# Side-chain substitutions in a minibinder against a Micrococcales plasmid stabilization protein

The binder covered a patch of strands and adjoining loops on a plasmid stabilization protein from Micrococcales. On this surface, a tryptophan and several leucines lay among arginines, histidines and glutamates. Every structure and binding outcome here was predicted by computation, and none came from an assay.

Target sequence: MPRPLRTTEYTILLANRAAEQGWRDVVATQRNAVAAAWDRLTTDPLTEDLACHALRGELGVVTHSGRQWVRRQFELKRGARIWSTVDEETRTVHVLAVHTHHLNATK

Starting 93-residue minibinder: SLLDQAFDFLVERYGNEELRDVFREMLEEVLSGDMEVVEDAFETIRSGPVPPRFVERLGLPPDDDGNTDYSLIIDMVPQPDGSVRIFNVWFSN

A model of the two together, with the target as the first chain:
């Protein structure tokens, strides 16, 4: 249950069932990283830095709900990542996917 | 080439001329080594460990648990003509 948002904060919506499942998986396996992602996405989802940024190139554009958006990535641990779009008009972060692949895992 | 595409991506992302040589050196070493390949319905992911000296030179921070074991990750989509398109290059620990 998300906390009440300040007027300057964004709402996070998990846009589909796969995103909901991926979100639950990363909450179960890397809770602190997800908490940091939540804090960042609700307060400052658009600043470009190492952890949170737009994907580039023609593949950095995604269609969601009939509109084209910039696909953004929030980087979690062990190669997991959150893909999202930011709707400034409604102040909503739409989480389109949470990929939970564990790269460089030897076991 | 994959190296050239990844280099251009990192230079544009970080926007720091002092890091250009570091990116090229790091990419030459990482891409010439053994990389893991993971494929799913949406993308191909290549990853390989970043040598600790490049972690230091790039200033990649530890996570909350103090982990500095970084991997370079390249997210790509194969194209019908046999080429690949990179849509992200990033560091994960």

Each candidate was made from, and compared with, the best design so far, called the reference.

## Asn88→Asp

Our model estimated that Asn88→Asp left binding about the same. In binder strand 4, Asn88 hydrogen-bonded to target His53 and touched Leu55. Aspartate kept both and added a bond to target Gln73, but sat near the like-charged Glu75, possibly cancelling the gain. Asparagine stayed.

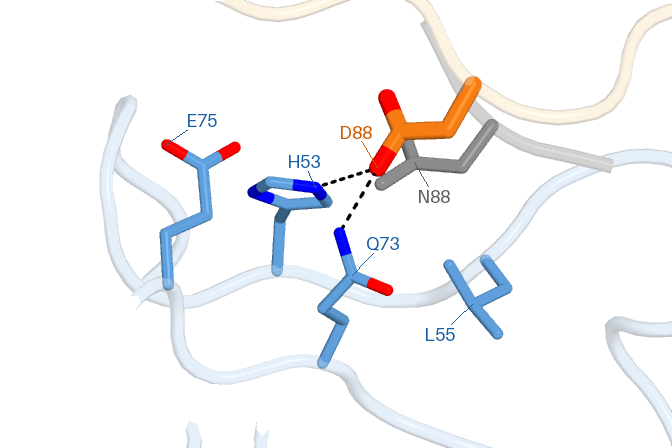
Asn88→Asp, with the old side chain in gray, the new one in orange, and target His53, Leu55, Gln73 and Glu75 in blue. In every panel, a dashed line is a polar contact in that particular model; only those that persist from model to model count as bonds in the text.

## Glu36→Ser

The predicted affinity for Glu36→Ser was essentially unaltered. Glu36, in binder strand 1, hydrogen-bonded to the backbone of target Asn104, whereas serine made no lasting contact. That bond apparently contributed little, and the reference stood.

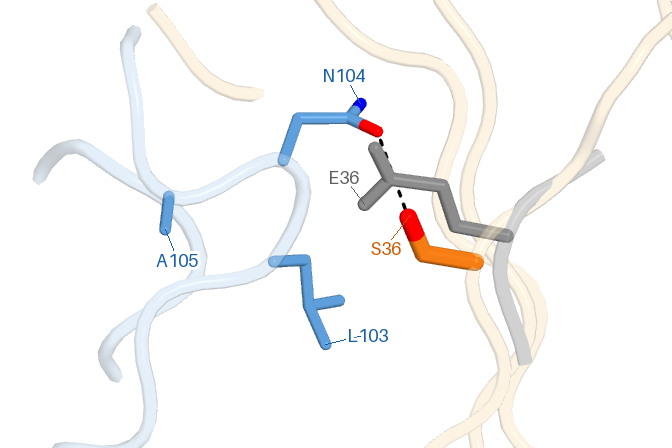
Glu36→Ser beside target Leu103, Asn104 and Ala105.

## Glu12→Arg and Ser92→Thr

Together, Glu12→Arg and Ser92→Thr amounted to a neutral change in the predictions. In binder helix 1, arginine replaced a salt bridge to target Arg56 with a like-charge contact. In strand 4, threonine kept hydrogen bonds to the target backbone at Arg78 and Gly79 but lost the one at Leu76. Neither substitution was kept.

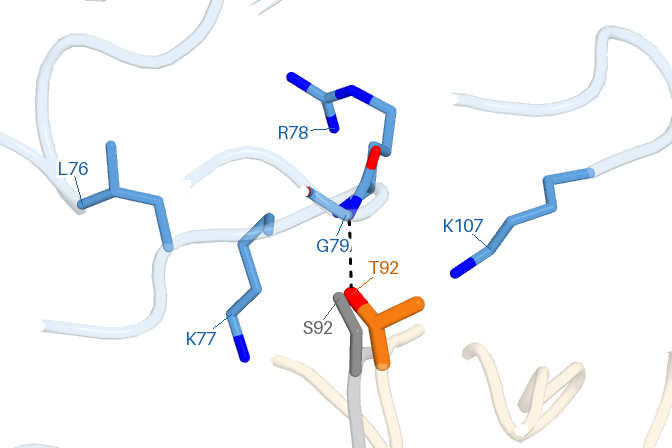
Ser92→Thr beside target Leu76, Lys77, Arg78 and Gly79.

## Glu43→Val

For the Glu43→Val variant, modelled binding improved. In binder strand 2, valine gave up a salt bridge to target Arg81 but stayed against Trp83, while binder Phe42 gained contact with target Leu59. A nonpolar, strand-favoring residue may have suited the tryptophan's surroundings better. This became the reference.

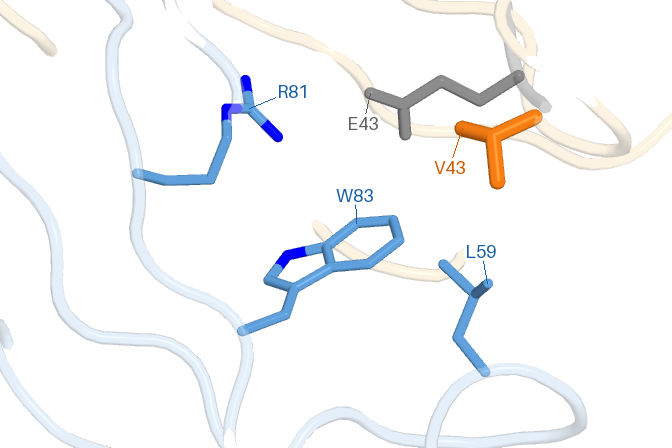
Glu43→Val with target Leu59, Arg81 and Trp83.

## Asp40→Phe

With Asp40→Phe, predicted binding went up. Asp40, in binder strand 1, had hydrogen-bonded to target His99. Phenylalanine lay against target Arg81, Trp83 and His99, and covering these flat side chains with a ring was probably worth more than the bond. It was carried forward.

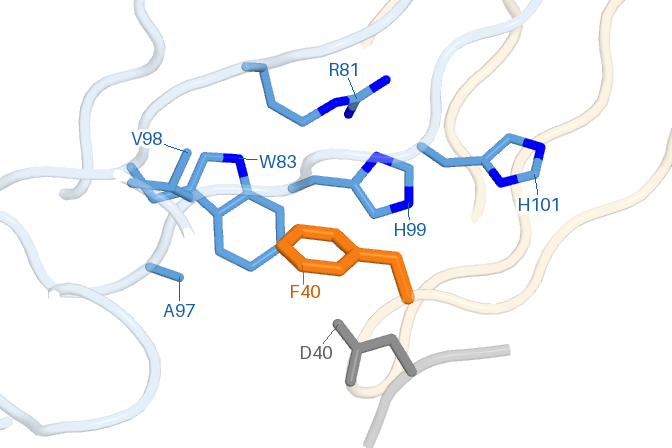
Asp40→Phe with target Arg81, Trp83 and His99.

## Arg13→Asn and Asp64→Leu

Our model estimated that Arg13→Asn with Asp64→Leu greatly diminished binding. Arg13, in binder helix 1, had touched target Leu50, hydrogen-bonded to His53 and formed a salt bridge with Glu75. Binder loop residue Asp64 only grazed target Asn32. The candidate could not be placed reliably on the target. Losing arginine seemed the likelier cause, but the pair did not isolate it.

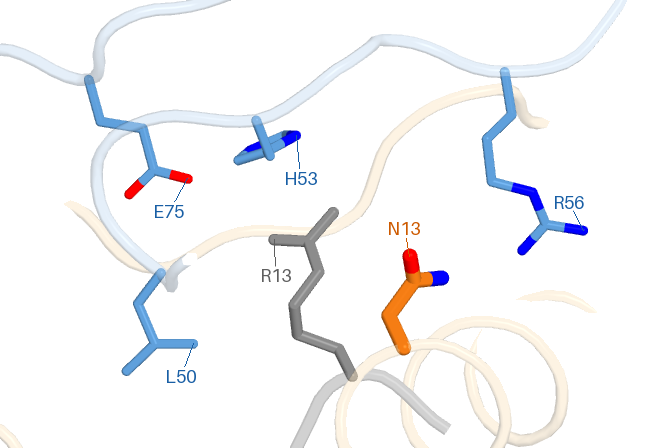
Arg13→Asn with target Leu50, His53, Arg56 and Glu75.

## Arg13→Lys

The predicted affinity for Arg13→Lys was compromised. Lysine kept the contact with target Leu50 and the bridge to Glu75, but lost His53, and the binder shifted. Charge alone apparently could not replace arginine's broad hydrogen-bonding group, so Arg13 stayed.

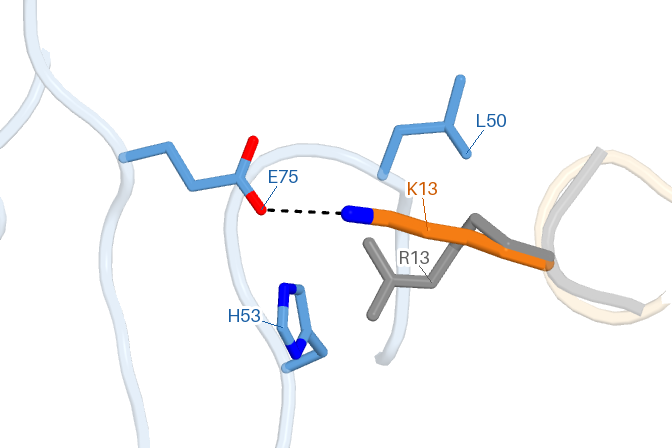
Arg13→Lys with target Leu50, His53 and Glu75.

## Asp75→Gln

Asp75→Gln was a large predicted setback. Asp75, in binder strand 3, formed a salt bridge with target Arg81, and with neutral glutamine no dependable binding arrangement emerged. With binder Glu43 already gone, this probably removed the arginine's remaining acidic partner.

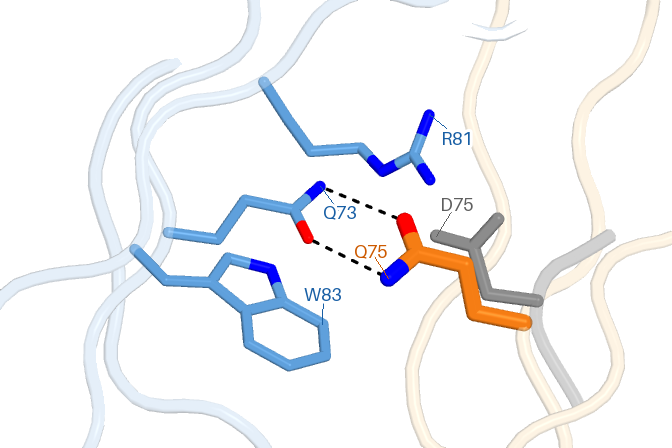
Asp75→Gln with target Gln73, Arg81 and Trp83.

## Ile73→Ser

For the Ile73→Ser variant, computed binding deteriorated sharply. In the reference, Ile73 of binder strand 3 rested against target Leu103. With serine, the binder's placement became uncertain. A small polar residue may have cost both hydrophobic contact and strand stability.

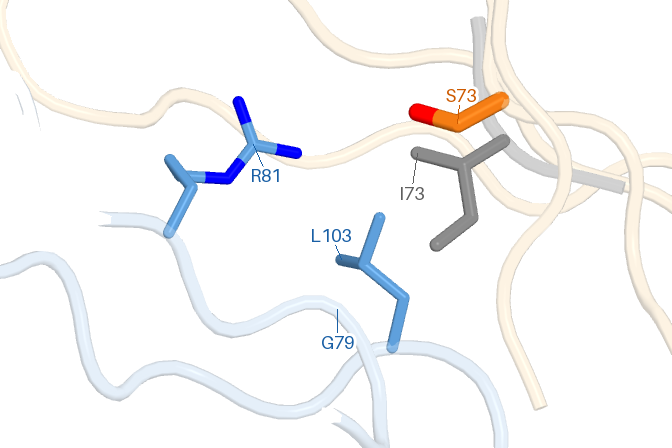
Ile73→Ser with target Gly79, Arg81 and Leu103.

## Asp75→Trp

With Asp75→Trp, predicted binding fell steeply. Tryptophan could not supply the salt bridge to target Arg81, and the model found no convincing complex. The similar results for glutamine and tryptophan suggested a need for a compact acid here.

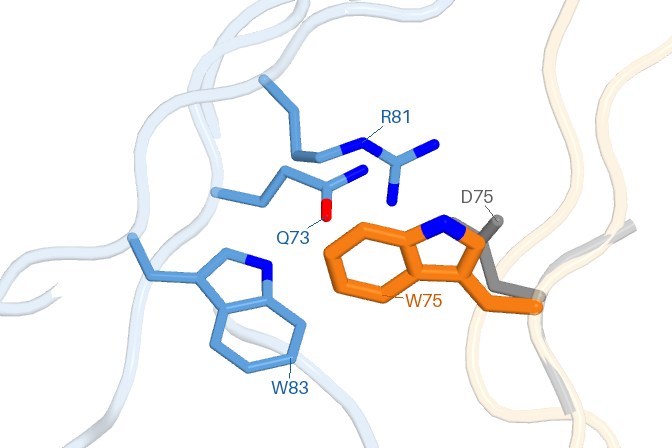
Asp75→Trp, laid onto the earlier design's pose, with target Gln73, Arg81 and Trp83.

## Phe42→Glu

Our model estimated that Phe42→Glu boosted binding. Phe42, in a binder loop, had touched target Leu59 and Trp83. Glutamate kept the leucine contact and added a salt bridge to target Arg71, while binder Ala41 settled against target Trp83. The loop seemingly gained a charge pair at little cost in packing. This became the reference.

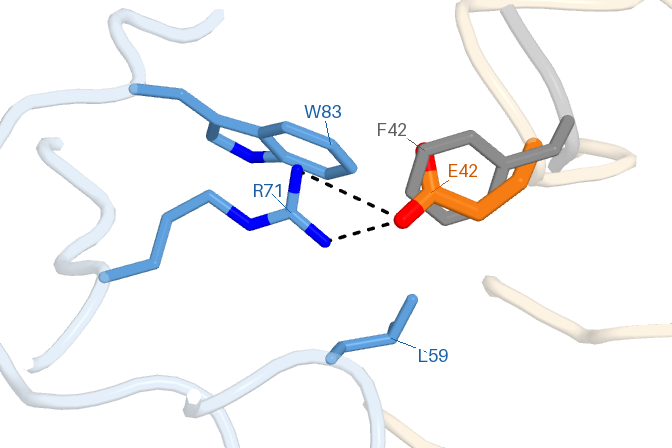
Phe42→Glu with target Leu59, Arg71 and Trp83.

## Asp69→Gly

The expected affinity for Asp69→Gly was reduced. Neither residue at this binder loop position held a stable target contact, but binder Asp63 lost its salt bridge to target Lys77. Glycine may have loosened the loop and so acted indirectly.

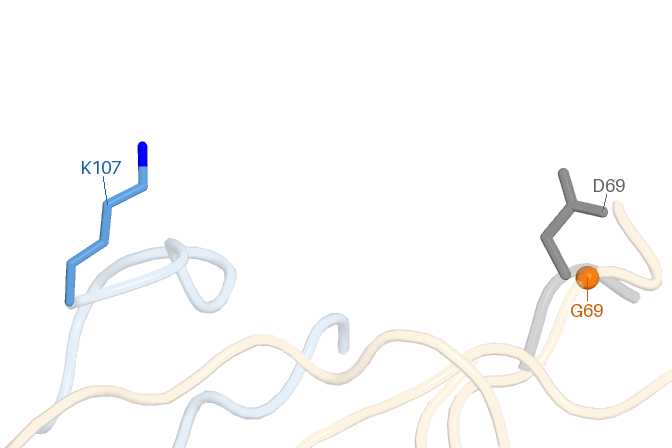
Asp69→Gly with target Lys107.

## Phe40→Tyr

Phe40→Tyr was a setback in the predictions. Binder Phe40 now nestled among target Arg81, Trp83, Ala97, Val98 and His99. Tyrosine touched only His99 and His101, suggesting that the site could not accommodate the added hydroxyl. Phenylalanine stayed.

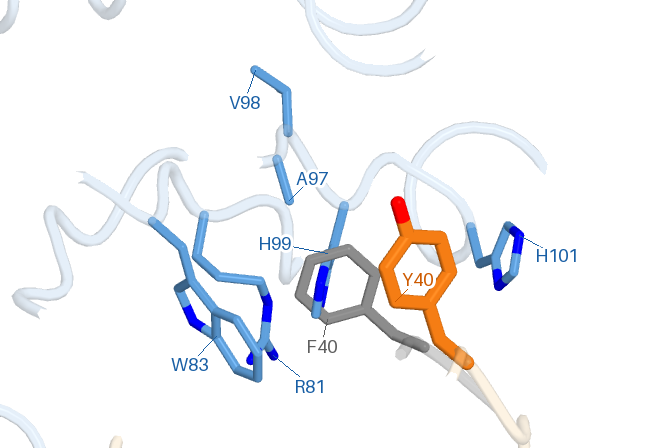
Phe40→Tyr with target Arg81, Trp83, Ala97, Val98, His99 and His101.

## Tyr70→Lys

For the Tyr70→Lys variant, modelled binding deteriorated. Neither side chain in this binder loop engaged the target consistently. Elsewhere, binder Asp65 gained a bridge to target Lys77, and binder Ser92 lost its packing against target Arg78. These contacts did not clearly explain the result.

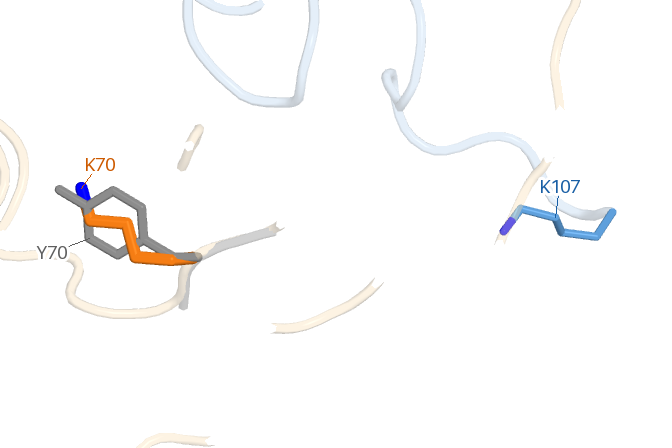
Tyr70→Lys with target Lys107.

## Ala41→Gly

With Ala41→Gly, predicted binding went down. Removing the methyl group cost this binder loop its contact with target Trp83, and neighboring Phe40 drew away from target Arg81 and Val98. Alanine probably both covered the tryptophan and steadied the loop.

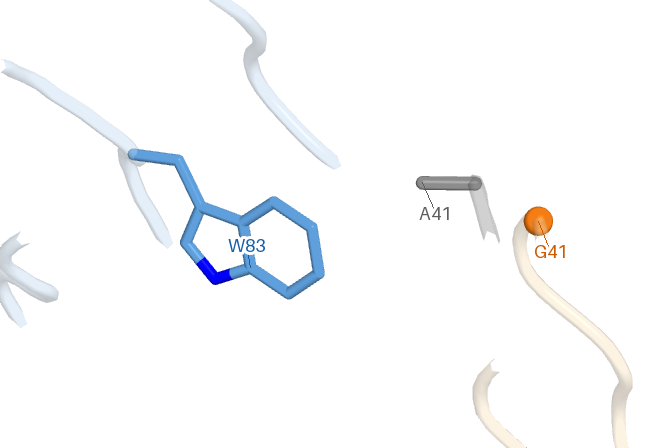
Ala41→Gly with target Trp83.

## Glu12→Tyr

Our model estimated that Glu12→Tyr diminished binding. Tyrosine lay against target Arg56 without the salt bridge, and binder Phe40 and Ala41 also lost contacts. Because the earlier pair containing Glu12→Arg was tolerated, the missing bridge may not have been the whole explanation.

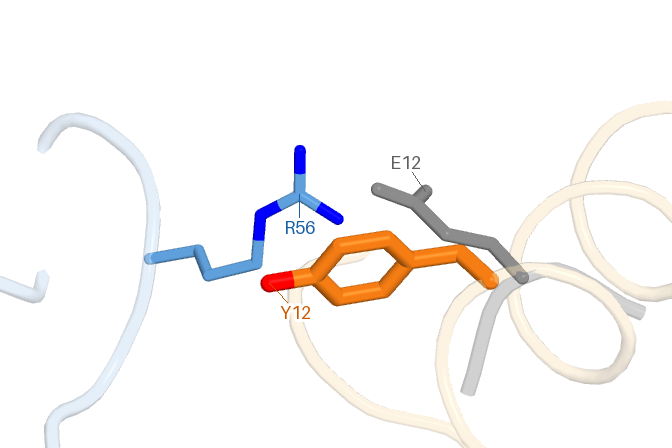
Glu12→Tyr with target Arg56.

## Arg13→Lys and Asp63→His

The predicted affinity for Arg13→Lys with Asp63→His was severely compromised. Lysine still paired with target Glu75 but lost arginine's hydrogen bond to the Leu50 backbone. In the binder loop, histidine touched target Lys77 without aspartate's salt bridge. The drop exceeded that for lysine alone, hinting that both mattered, although the reference had changed in between.

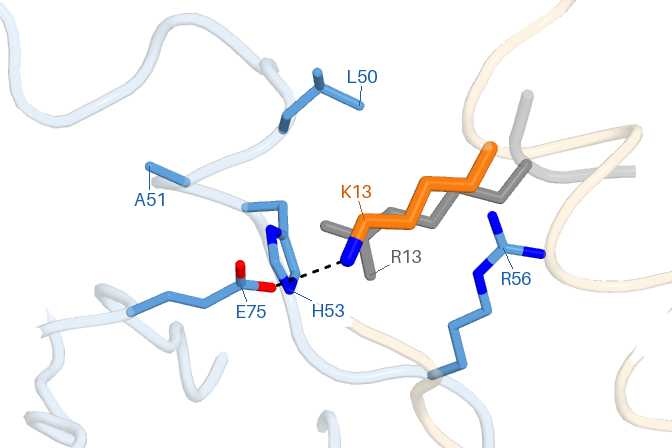
Arg13→Lys with target Leu50, Ala51, His53, Arg56 and Glu75.

## Phe9→Val and Ile45→Ser

Together, Phe9→Val and Ile45→Ser were a predicted improvement. In binder helix 1, valine only brushed target Arg56, where phenylalanine had rested. In strand 2, serine traded isoleucine's contact with target His99 for backbone and side-chain hydrogen bonds to His101. Those bonds offered a plausible explanation, but neither substitution was tried alone. Both were kept.

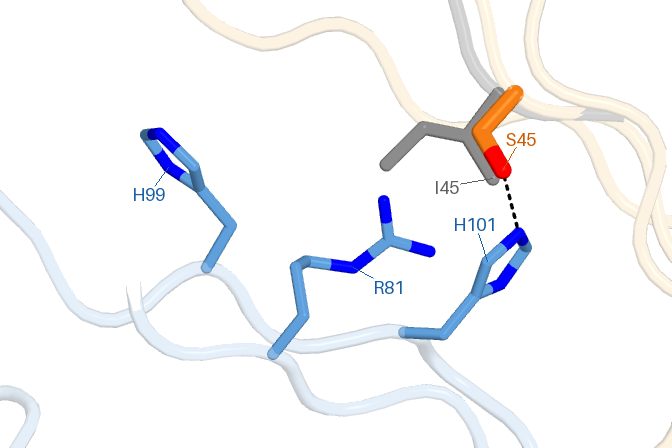
Ile45→Ser with target Arg81, His99 and His101.

## The final design and what this target wants

The best design combined Phe9→Val, Asp40→Phe, Phe42→Glu, Glu43→Val and Ile45→Ser. It was predicted to bind far better than the start, with a confidently modelled interface.

Final sequence: SLLDQAFDVLVERYGNEELRDVFREMLEEVLSGDMEVVEFAEVTSRSGPVPPRFVERLGLPPDDDGNTDYSLIIDMVPQPDGSVRIFNVWFSN

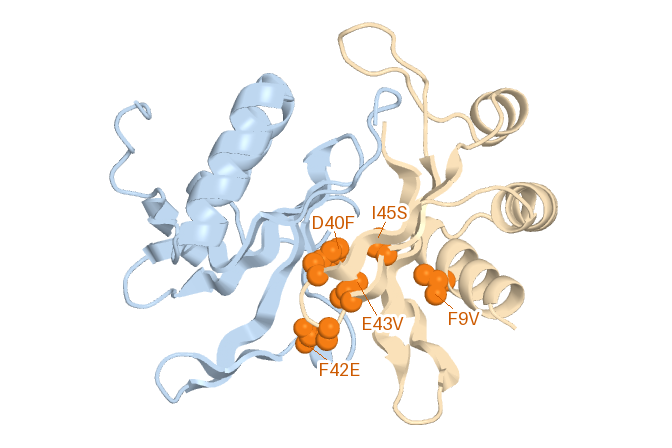
The final complex, with the target in pale blue, the binder in pale orange and side chains that differ from the start as orange spheres.

The predictions favored nonpolar cover around target Trp83, supplied by binder Phe40, Ala41 and Val43, and a hydrophobic binder Ile73 against target Leu103. Around these they favored matched charges: binder Asp75 with target Arg81, binder Glu42 with target Arg71, and binder Arg13 with target Glu75. A small hydrogen-bonding residue at binder position 45 also fared well, at least alongside Val9. Binder Phe87 and Trp90 provided further aromatic contact but were never varied.

The predictions argued most strongly against replacing the binder's acid at position 75 or putting serine at 73. They also disfavored the seemingly conservative lysine at 13 and tyrosine at 40, along with tyrosine at 12 and glycine at 41. Even away from direct contact, they preferred the binder's loop residues Asp69 and Tyr70 to the replacements tried.